A phenylalanine on a loop is the most distinctive residue of this site on a toxin from Pseudidiomarina. It comes just after a glutamate at the end of a helix, and shares the surface with leucines, an aspartate and a short stretch of strand. The binder is a 121-residue nanobody (VHH).

Target sequence: MLSYKFTSQALADLIEIREYSQSHWGSKQSDTYSQQIETALHLLSEFPDLGRVYSELDNSFRGYSVSSQIIFYRVNKNILVVHGILHQRMLPHRILTDSKENK

Starting binder: EVQLVESGGGLVQPGGSLTLSCAASGFTFSDYIMAWYRQAPGKKRELVAGINTNGNTNYADSVKGRFTISRDNAKNSVYLQMNSLRAEDTAVYYCAAILPLEGYGGNDRYWGQGTLVTVSS

This is the structural model for those sequences.
Amino acid sequence: MLSYKFTSQALADLIEIREYSQSHWGSKQSDTYSQQIETALHLLSEFPDLGRVYSELDNSFRGYSVSSQIIFYRVNKNILVVHGILHQRMLPHRILTDSKENK
Amino acid sequence: EVQLVESGGGLVQPGGSLTLSCAASGFTFSDYIMAWYRQAPGKKRELVAGINTNGNTNYADSVKGRFTISRDNAKNSVYLQMNSLRAEDTAVYYCAAILPLEGYGGNDRYWGQGTLVTVSS
């Protein structure tokens, strides 16, 4: 079972999504979303190959859908690193740019 | 009513082999990740091996090259072939069935009752 962590930008993504959810649907829905993300990350830490390969980013990046968002991650030295959480309608190019800068 | 029934545990000498089996019922077997976990006394339960619906496998580092997971969707069964057993492999082994709820943000997990594997002289 891998450990996981967030990049600074991925943590900001999570915070932004929580704040949006809270303002539109209330704190109960925002907490439910946070639990869904945590449950998904626990599953991915056990089965990191569940996410689809996003070859347009890099063959090392995978995405896993949670509600209307996609968790973008890769495994680095037995650590699952979350690089971003983007709405499924967003173009994922930001993930590639940010990961190169944080490398 | 999901049921997972493990079998094949027992006492074996170091360097020996065992095959664990898990018979599943009460769900669409081919939709589930199947996995083996183990728990030694005083230790946390740990993932040993998993096999996804597409046949992809993953293993704990401590068992890579010694253990092989496989599934037979026609028999609703998952297997763990354990070779080159060590004293550290002594544990209760649990079969698990996991349904990822992708797009919904959760998963369903089901556990068997466990089968004891003892590796001792």

Nothing here rests on measurement; every structure and every effect on binding is predicted. Numbering runs sequentially along each chain, not by an antibody scheme.

In the starting model, binder I33, A35, L47 and I98 gather around that phenylalanine, target F47. Target E46 forms a salt bridge with binder R109 and a hydrogen bond with binder Y37, while its backbone bonds to binder N58. In CDR3, P100 rests on target L43 and L50, and G103 pairs backbone to backbone with target S65 and S67. Each candidate is made from the best design so far and compared with it.

## Candidate 1: Y104→R

Y104→R in the binder is expected to lower affinity for the target. Y104, in CDR3, only grazes target Q36 and S67, and with arginine there the complex cannot be modelled reliably. Since the tyrosine offers so little contact to lose, the trouble may be the long, charged side chain that replaces it. The starting design stays.

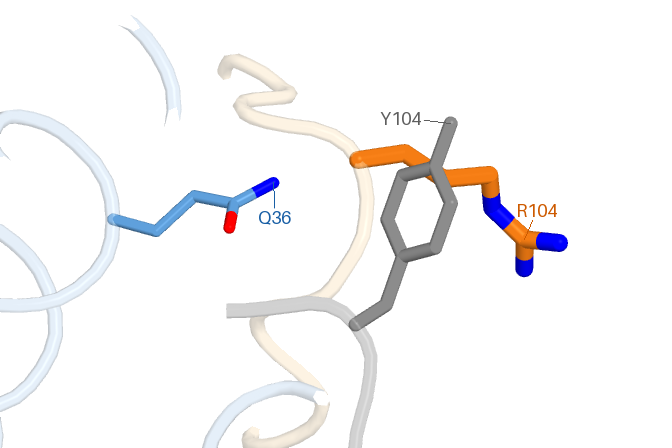
Y104→R laid onto the earlier design's pose near target Q36, with the old side chain gray, the new one orange and target residues blue. Here and below, any dashes link polar atoms that lie close in one sampled model; the text follows the consensus of the predictions, so the two can differ.

## Candidate 2: Y104→T

With Y104→T, the binder is predicted to bind the target more tightly. Where tyrosine brushed target Q36 and S67, the threonine's backbone now hydrogen-bonds to Q36, and neighbouring binder G105 gains a main-chain bond with target A40. Both gains involve the binder's backbone, so a small, branched side chain probably helps by letting the loop settle against the helix. T104 is carried forward.

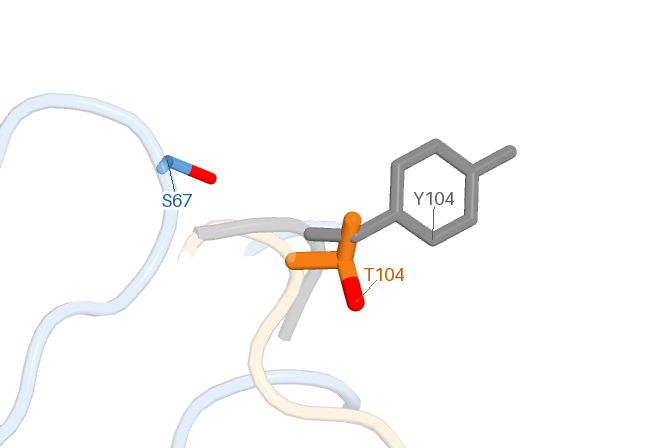
Y104→T in the binder, shown with target S67.

## Candidate 3: E102→D

Due to E102→D, the modelled interaction is badly undermined. In the best design so far, this CDR3 glutamate lies against target Y64 on the strand; the aspartate variant finds no dependable placement. The charge is unchanged and the side chain is just one methylene shorter, which suggests that reach, or the residue's influence on loop shape, is what counts. E102 stays.

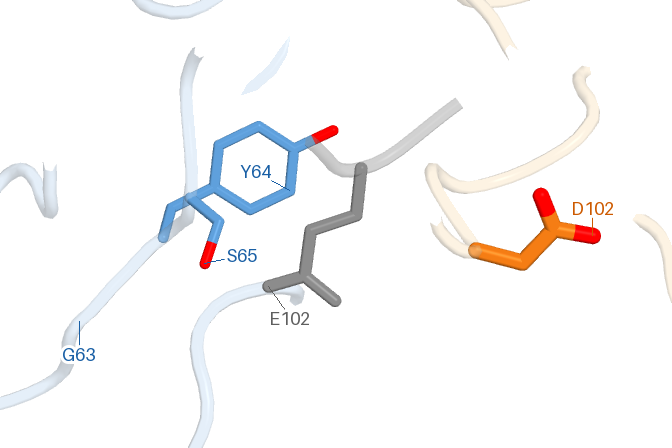
E102→D laid onto the earlier pose, beside target G63, Y64 and S65.

## Candidate 4: G50→A

The G50→A swap sharply reduces predicted affinity for the target. Binder G50, in CDR2, sits at the very edge of contact with target F47, and alanine leaves the binding mode uncertain. A glycine beside an aromatic ring can be useful for the room it leaves, and even a methyl group may intrude on that room. The swap is dropped.

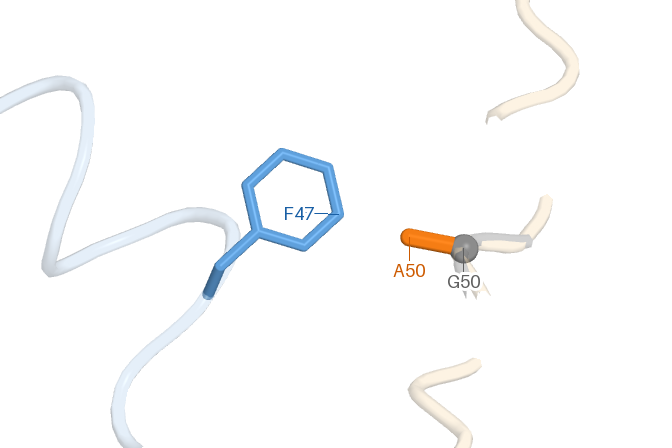
Binder G50→A laid onto the earlier pose, next to target F47.

## Candidate 5: G50→W

For the binder in complex with the target, G50→W is computed to be a strongly affinity-reducing change. One might picture tryptophan turning glycine's faint contact with target F47 into aromatic stacking, but no convincing complex emerges. With both a small and a very large side chain faring badly, lack of space is the simplest reading. Glycine remains.

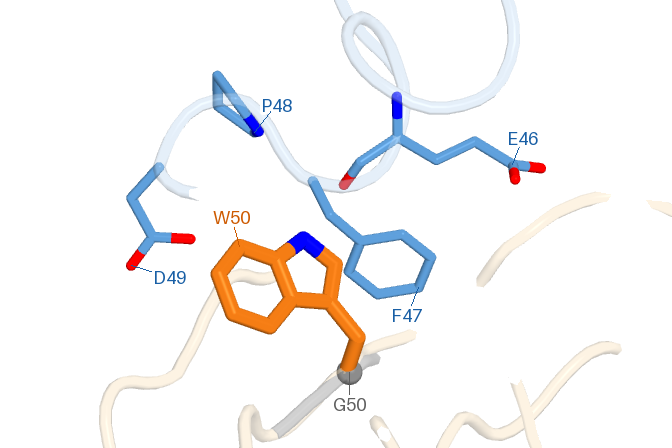
Binder G50→W superposed on the earlier pose, with target E46, F47, P48 and D49.

## Candidate 6: G105→H

With G105→H in place, the binder is predicted to fall far short of the best design so far. This CDR3 glycine bonds through its backbone to that of target A40, whereas the histidine variant cannot be placed with any assurance. So close an approach to a helix probably leaves little room for a ring, and the loop may also need glycine's flexibility. G105 is kept.

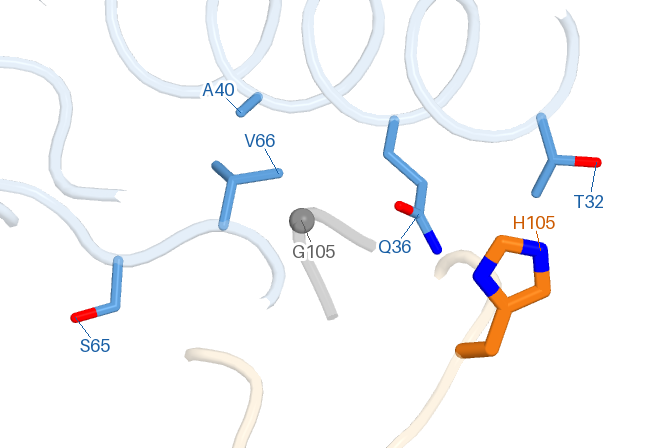
G105→H laid onto the earlier pose, among target T32, Q36, A40, S65 and V66.

## Candidate 7: I98→Y

I98→Y in the binder is expected to lower affinity greatly. I98, near the start of CDR3, is part of the hydrophobic wall around target F47. With tyrosine the model settles on no clear arrangement, plausibly because a long, rigid ring with a polar tip cannot fit where the compact isoleucine does. The swap is set aside.

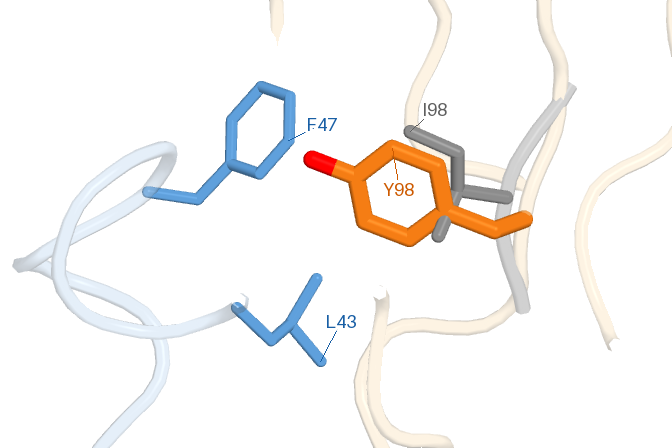
I98→Y superposed on the earlier pose, with target L43 and F47.

## Candidate 8: I98→M

With I98→M, the modelled binder appears to bind much less tightly. Methionine keeps the position hydrophobic, yet isoleucine's contact with target F47 again gives way to an uncertain complex. Taken with the tyrosine result, this suggests that the position needs a particular shape, short and branched, as well as a nonpolar surface. I98 stays.

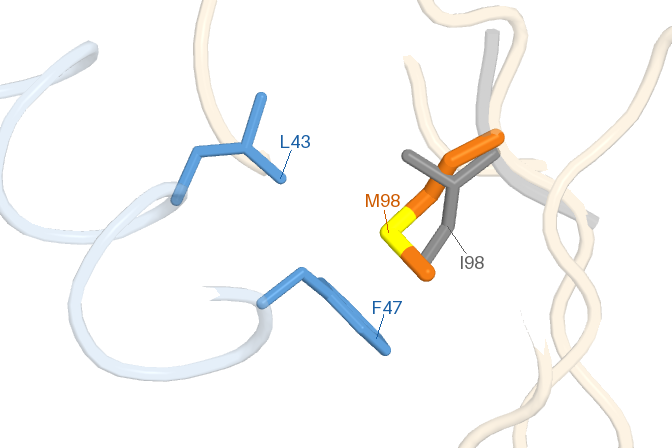
I98→M laid onto the earlier pose, with target L43 and F47.

## Candidate 9: N54→K

Due to N54→K, the predicted interaction is severely weakened. N54, in CDR2, has no persistent contact with the target, and the lysine variant yields no trustworthy structure of the complex, so the contacts do not explain this result. An effect on the CDR2 turn is possible, since asparagine readily adopts unusual backbone angles. N54 is retained.

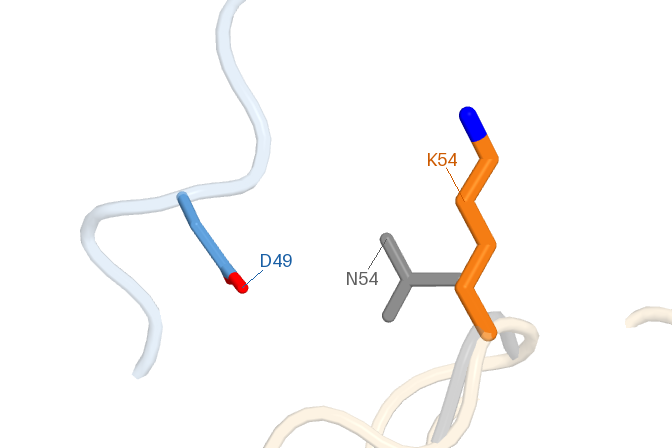
N54→K superposed on the earlier pose, near target D49.

## Candidate 10: G105→R

The G105→R swap greatly reduces computed affinity. As with histidine, the glycine that bonds to the backbone of target A40 is replaced, and the binder no longer has a well-defined position. Arginine is more flexible than histidine but also fares badly, so the difficulty may lie in having a side chain here at all. Glycine stays.

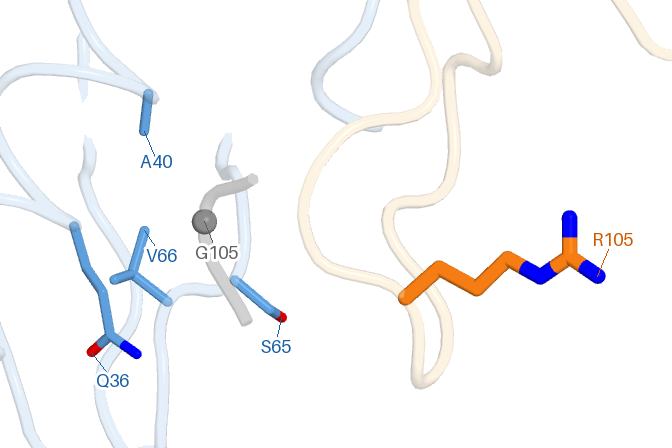
G105→R laid onto the earlier pose, with target Q36, A40, S65 and V66.

## Candidate 11: N58→R

In the modelled complex, N58→R is roughly an affinity-neutral change. Arginine at this CDR2 position preserves asparagine's hydrogen bond to the backbone of target E46 and also leans on target P48. Meanwhile the bond between binder G105 and target A40 disappears. Gain and loss may cancel, or both may be minor. With no clear advantage to arginine, N58 remains.

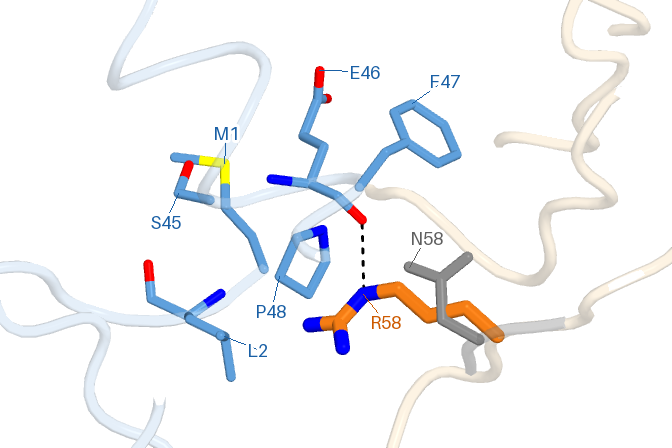
N58→R in the binder, with target M1, L2, S45, E46, F47 and P48.

## Candidate 12: N52→L

With N52→L in place, the binder is predicted to outperform the best design so far by a wide margin. N52, in CDR2, hydrogen-bonds to target D49; leucine gives up that bond and nestles against target F47, D49 and L50. A surface hydrogen bond competes with water and is often worth little, so covering the nonpolar side chains of this loop is probably the better trade. The bond from binder G105 to target A40 is lost here too, which argues that it is dispensable. L52 is carried forward alongside T104.

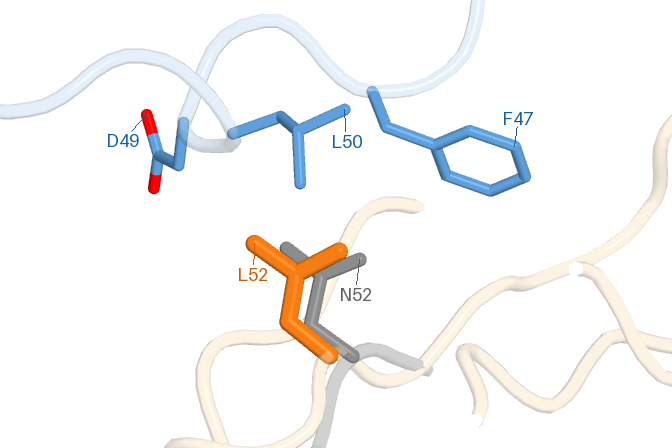
N52→L in the binder, with target F47, D49 and L50.

## Candidate 13: G50→A alongside L52

G50→A, now in the binder carrying L52, is expected to lower affinity steeply. This time there is a structure to inspect, and alanine does press against target F47, which glycine hardly reached. But binder A35 loses its contact with that ring, binder N58 its bond to the backbone of target E46, and binder G103 a bond to target S67.

New main-chain bonds, from binder E102 to target S67 and from binder G105 to target A40, do not make up for this. The methyl group seems to shift how F47 is seated, with effects across the interface. G50 stays.

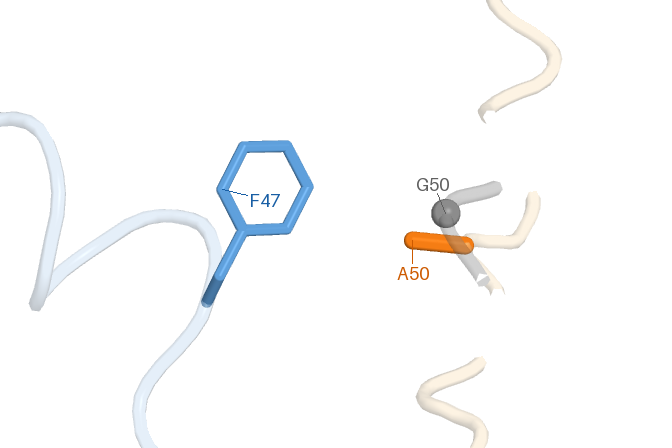
Binder G50→A, shown with target F47.

## Candidate 14: L52→I

With L52→I, the binder is predicted to bind about as tightly as before. Isoleucine covers the same target residues as leucine, F47, D49 and L50, and binder N56 comes to rest against D49. Either branching pattern seems acceptable in an aliphatic side chain of this size. L52 is kept.

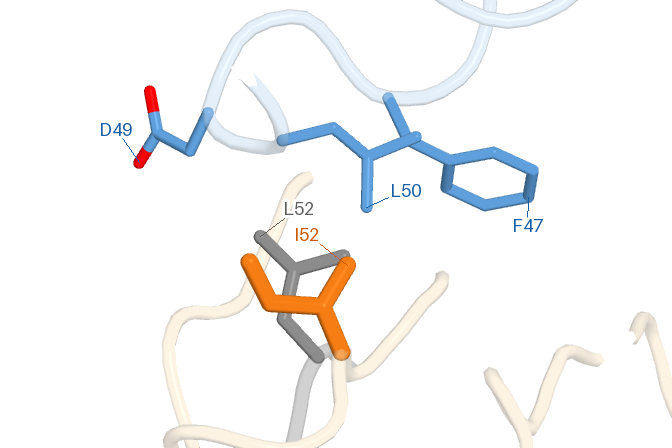
L52→I in the binder, with target F47, D49 and L50.

## Candidate 15: R109→N

Due to R109→N, the computed interaction is heavily undermined. R109, late in CDR3, forms the salt bridge with target E46, while the shorter, neutral asparagine makes no lasting contact with the target. Binder A35 also comes away from target F47. The ion pair may therefore both supply attraction and help keep the neighbouring ring seated. R109 remains.

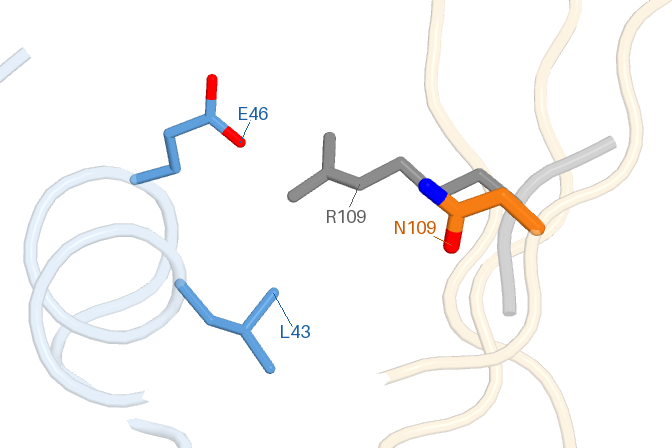
R109→N in the binder, with target L43 and E46.

## Candidate 16: L52→F

The L52→F swap markedly reduces predicted affinity, by a large margin. Leucine fits against target F47, D49 and L50, but with phenylalanine no credible docking is found. Since isoleucine is tolerated and asparagine is much poorer, this position appears to favor a hydrophobic residue of moderate size, and a flat ring probably exceeds the space. Leucine stays.

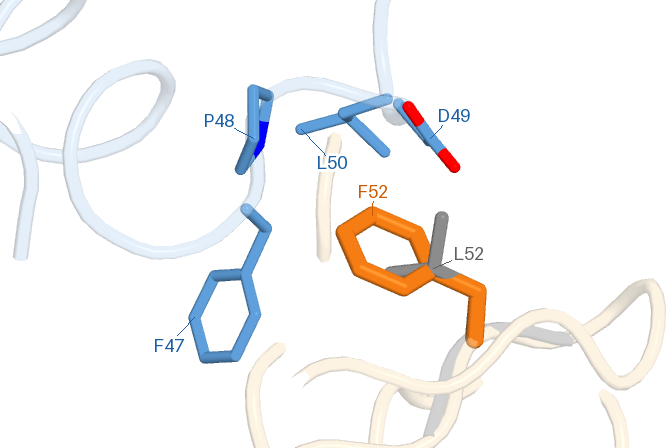
L52→F laid onto the earlier pose, with target F47, P48, D49 and L50.

## Candidate 17: G105→A

For the complex, G105→A is predicted to be a strongly affinity-reducing change. In the best design so far, G105 skims target Q36, T39 and A40 on the helix and Y64, S65 and V66 on the strand. Alanine holds no stable contact there. Binder P100 and N107 also lose their hold on target L43, and binder G103 loses a bond to target S67.

The glycine seems to occupy a narrow gap between helix and strand, where any side chain displaces the loop. That would fit the histidine and arginine results too. G105 is retained.

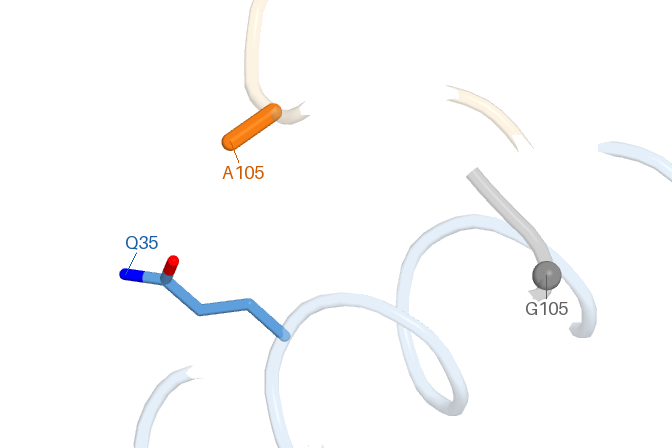
G105→A near target Q35, with the old binder laid onto the new pose.

## Candidate 18: R109→Y

With R109→Y in place, the binder is expected to underperform the best design so far by a long way. Tyrosine does reach target E46, but offers a neutral hydrogen bond in place of the salt bridge. Together with the asparagine result, this suggests that the position needs positive charge as well as length. The swap is not kept.

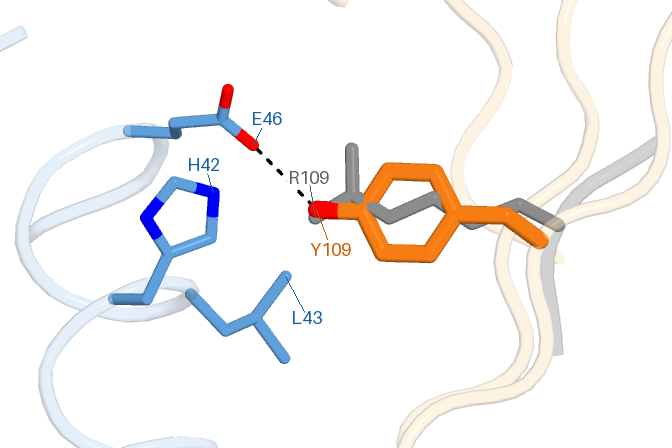
R109→Y in the binder, with target H42, L43 and E46.

## The best design and what the target favors

The best design overall is N52→L/Y104→T. It ranks far above the start in predicted binding, and its interface is modelled with moderate confidence.

Final binder: EVQLVESGGGLVQPGGSLTLSCAASGFTFSDYIMAWYRQAPGKKRELVAGILTNGNTNYADSVKGRFTISRDNAKNSVYLQMNSLRAEDTAVYYCAAILPLEGTGGNDRYWGQGTLVTVSS

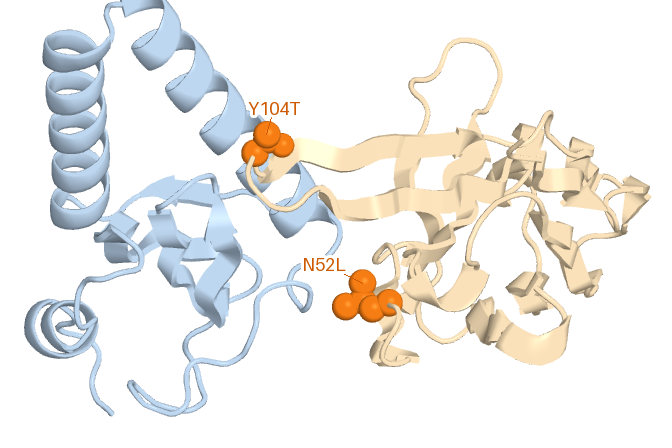
The whole final complex, with the target pale blue, the binder pale orange and the side chains of N52→L/Y104→T as orange spheres.

The predictions favor a close-fitting aliphatic pocket for target F47, built from binder I33, A35, L47 and I98, with binder G50 apparently leaving room for the ring. Leucine or isoleucine at binder position 52 extends that surface over target D49 and L50. Next door, target E46 is best served by the long, positive R109, accompanied by hydrogen bonds from binder Y37 and from position 58, where asparagine and arginine do about equally well.

Along CDR3, they favor a loop that can lie close to the target, with P100 and N107 on target L43 and the backbone of G103 bonded to target S67. Threonine is preferred to tyrosine or arginine at 104, and glycine to everything tried at 105.

They argue against adding side chains at binder positions 50 and 105, putting aromatic rings at 52 or 98 or methionine at 98, and removing the charge at 109. Shortening binder E102 and changing N54 to lysine are also disfavored, although neither residue is among the main contacts of the final model.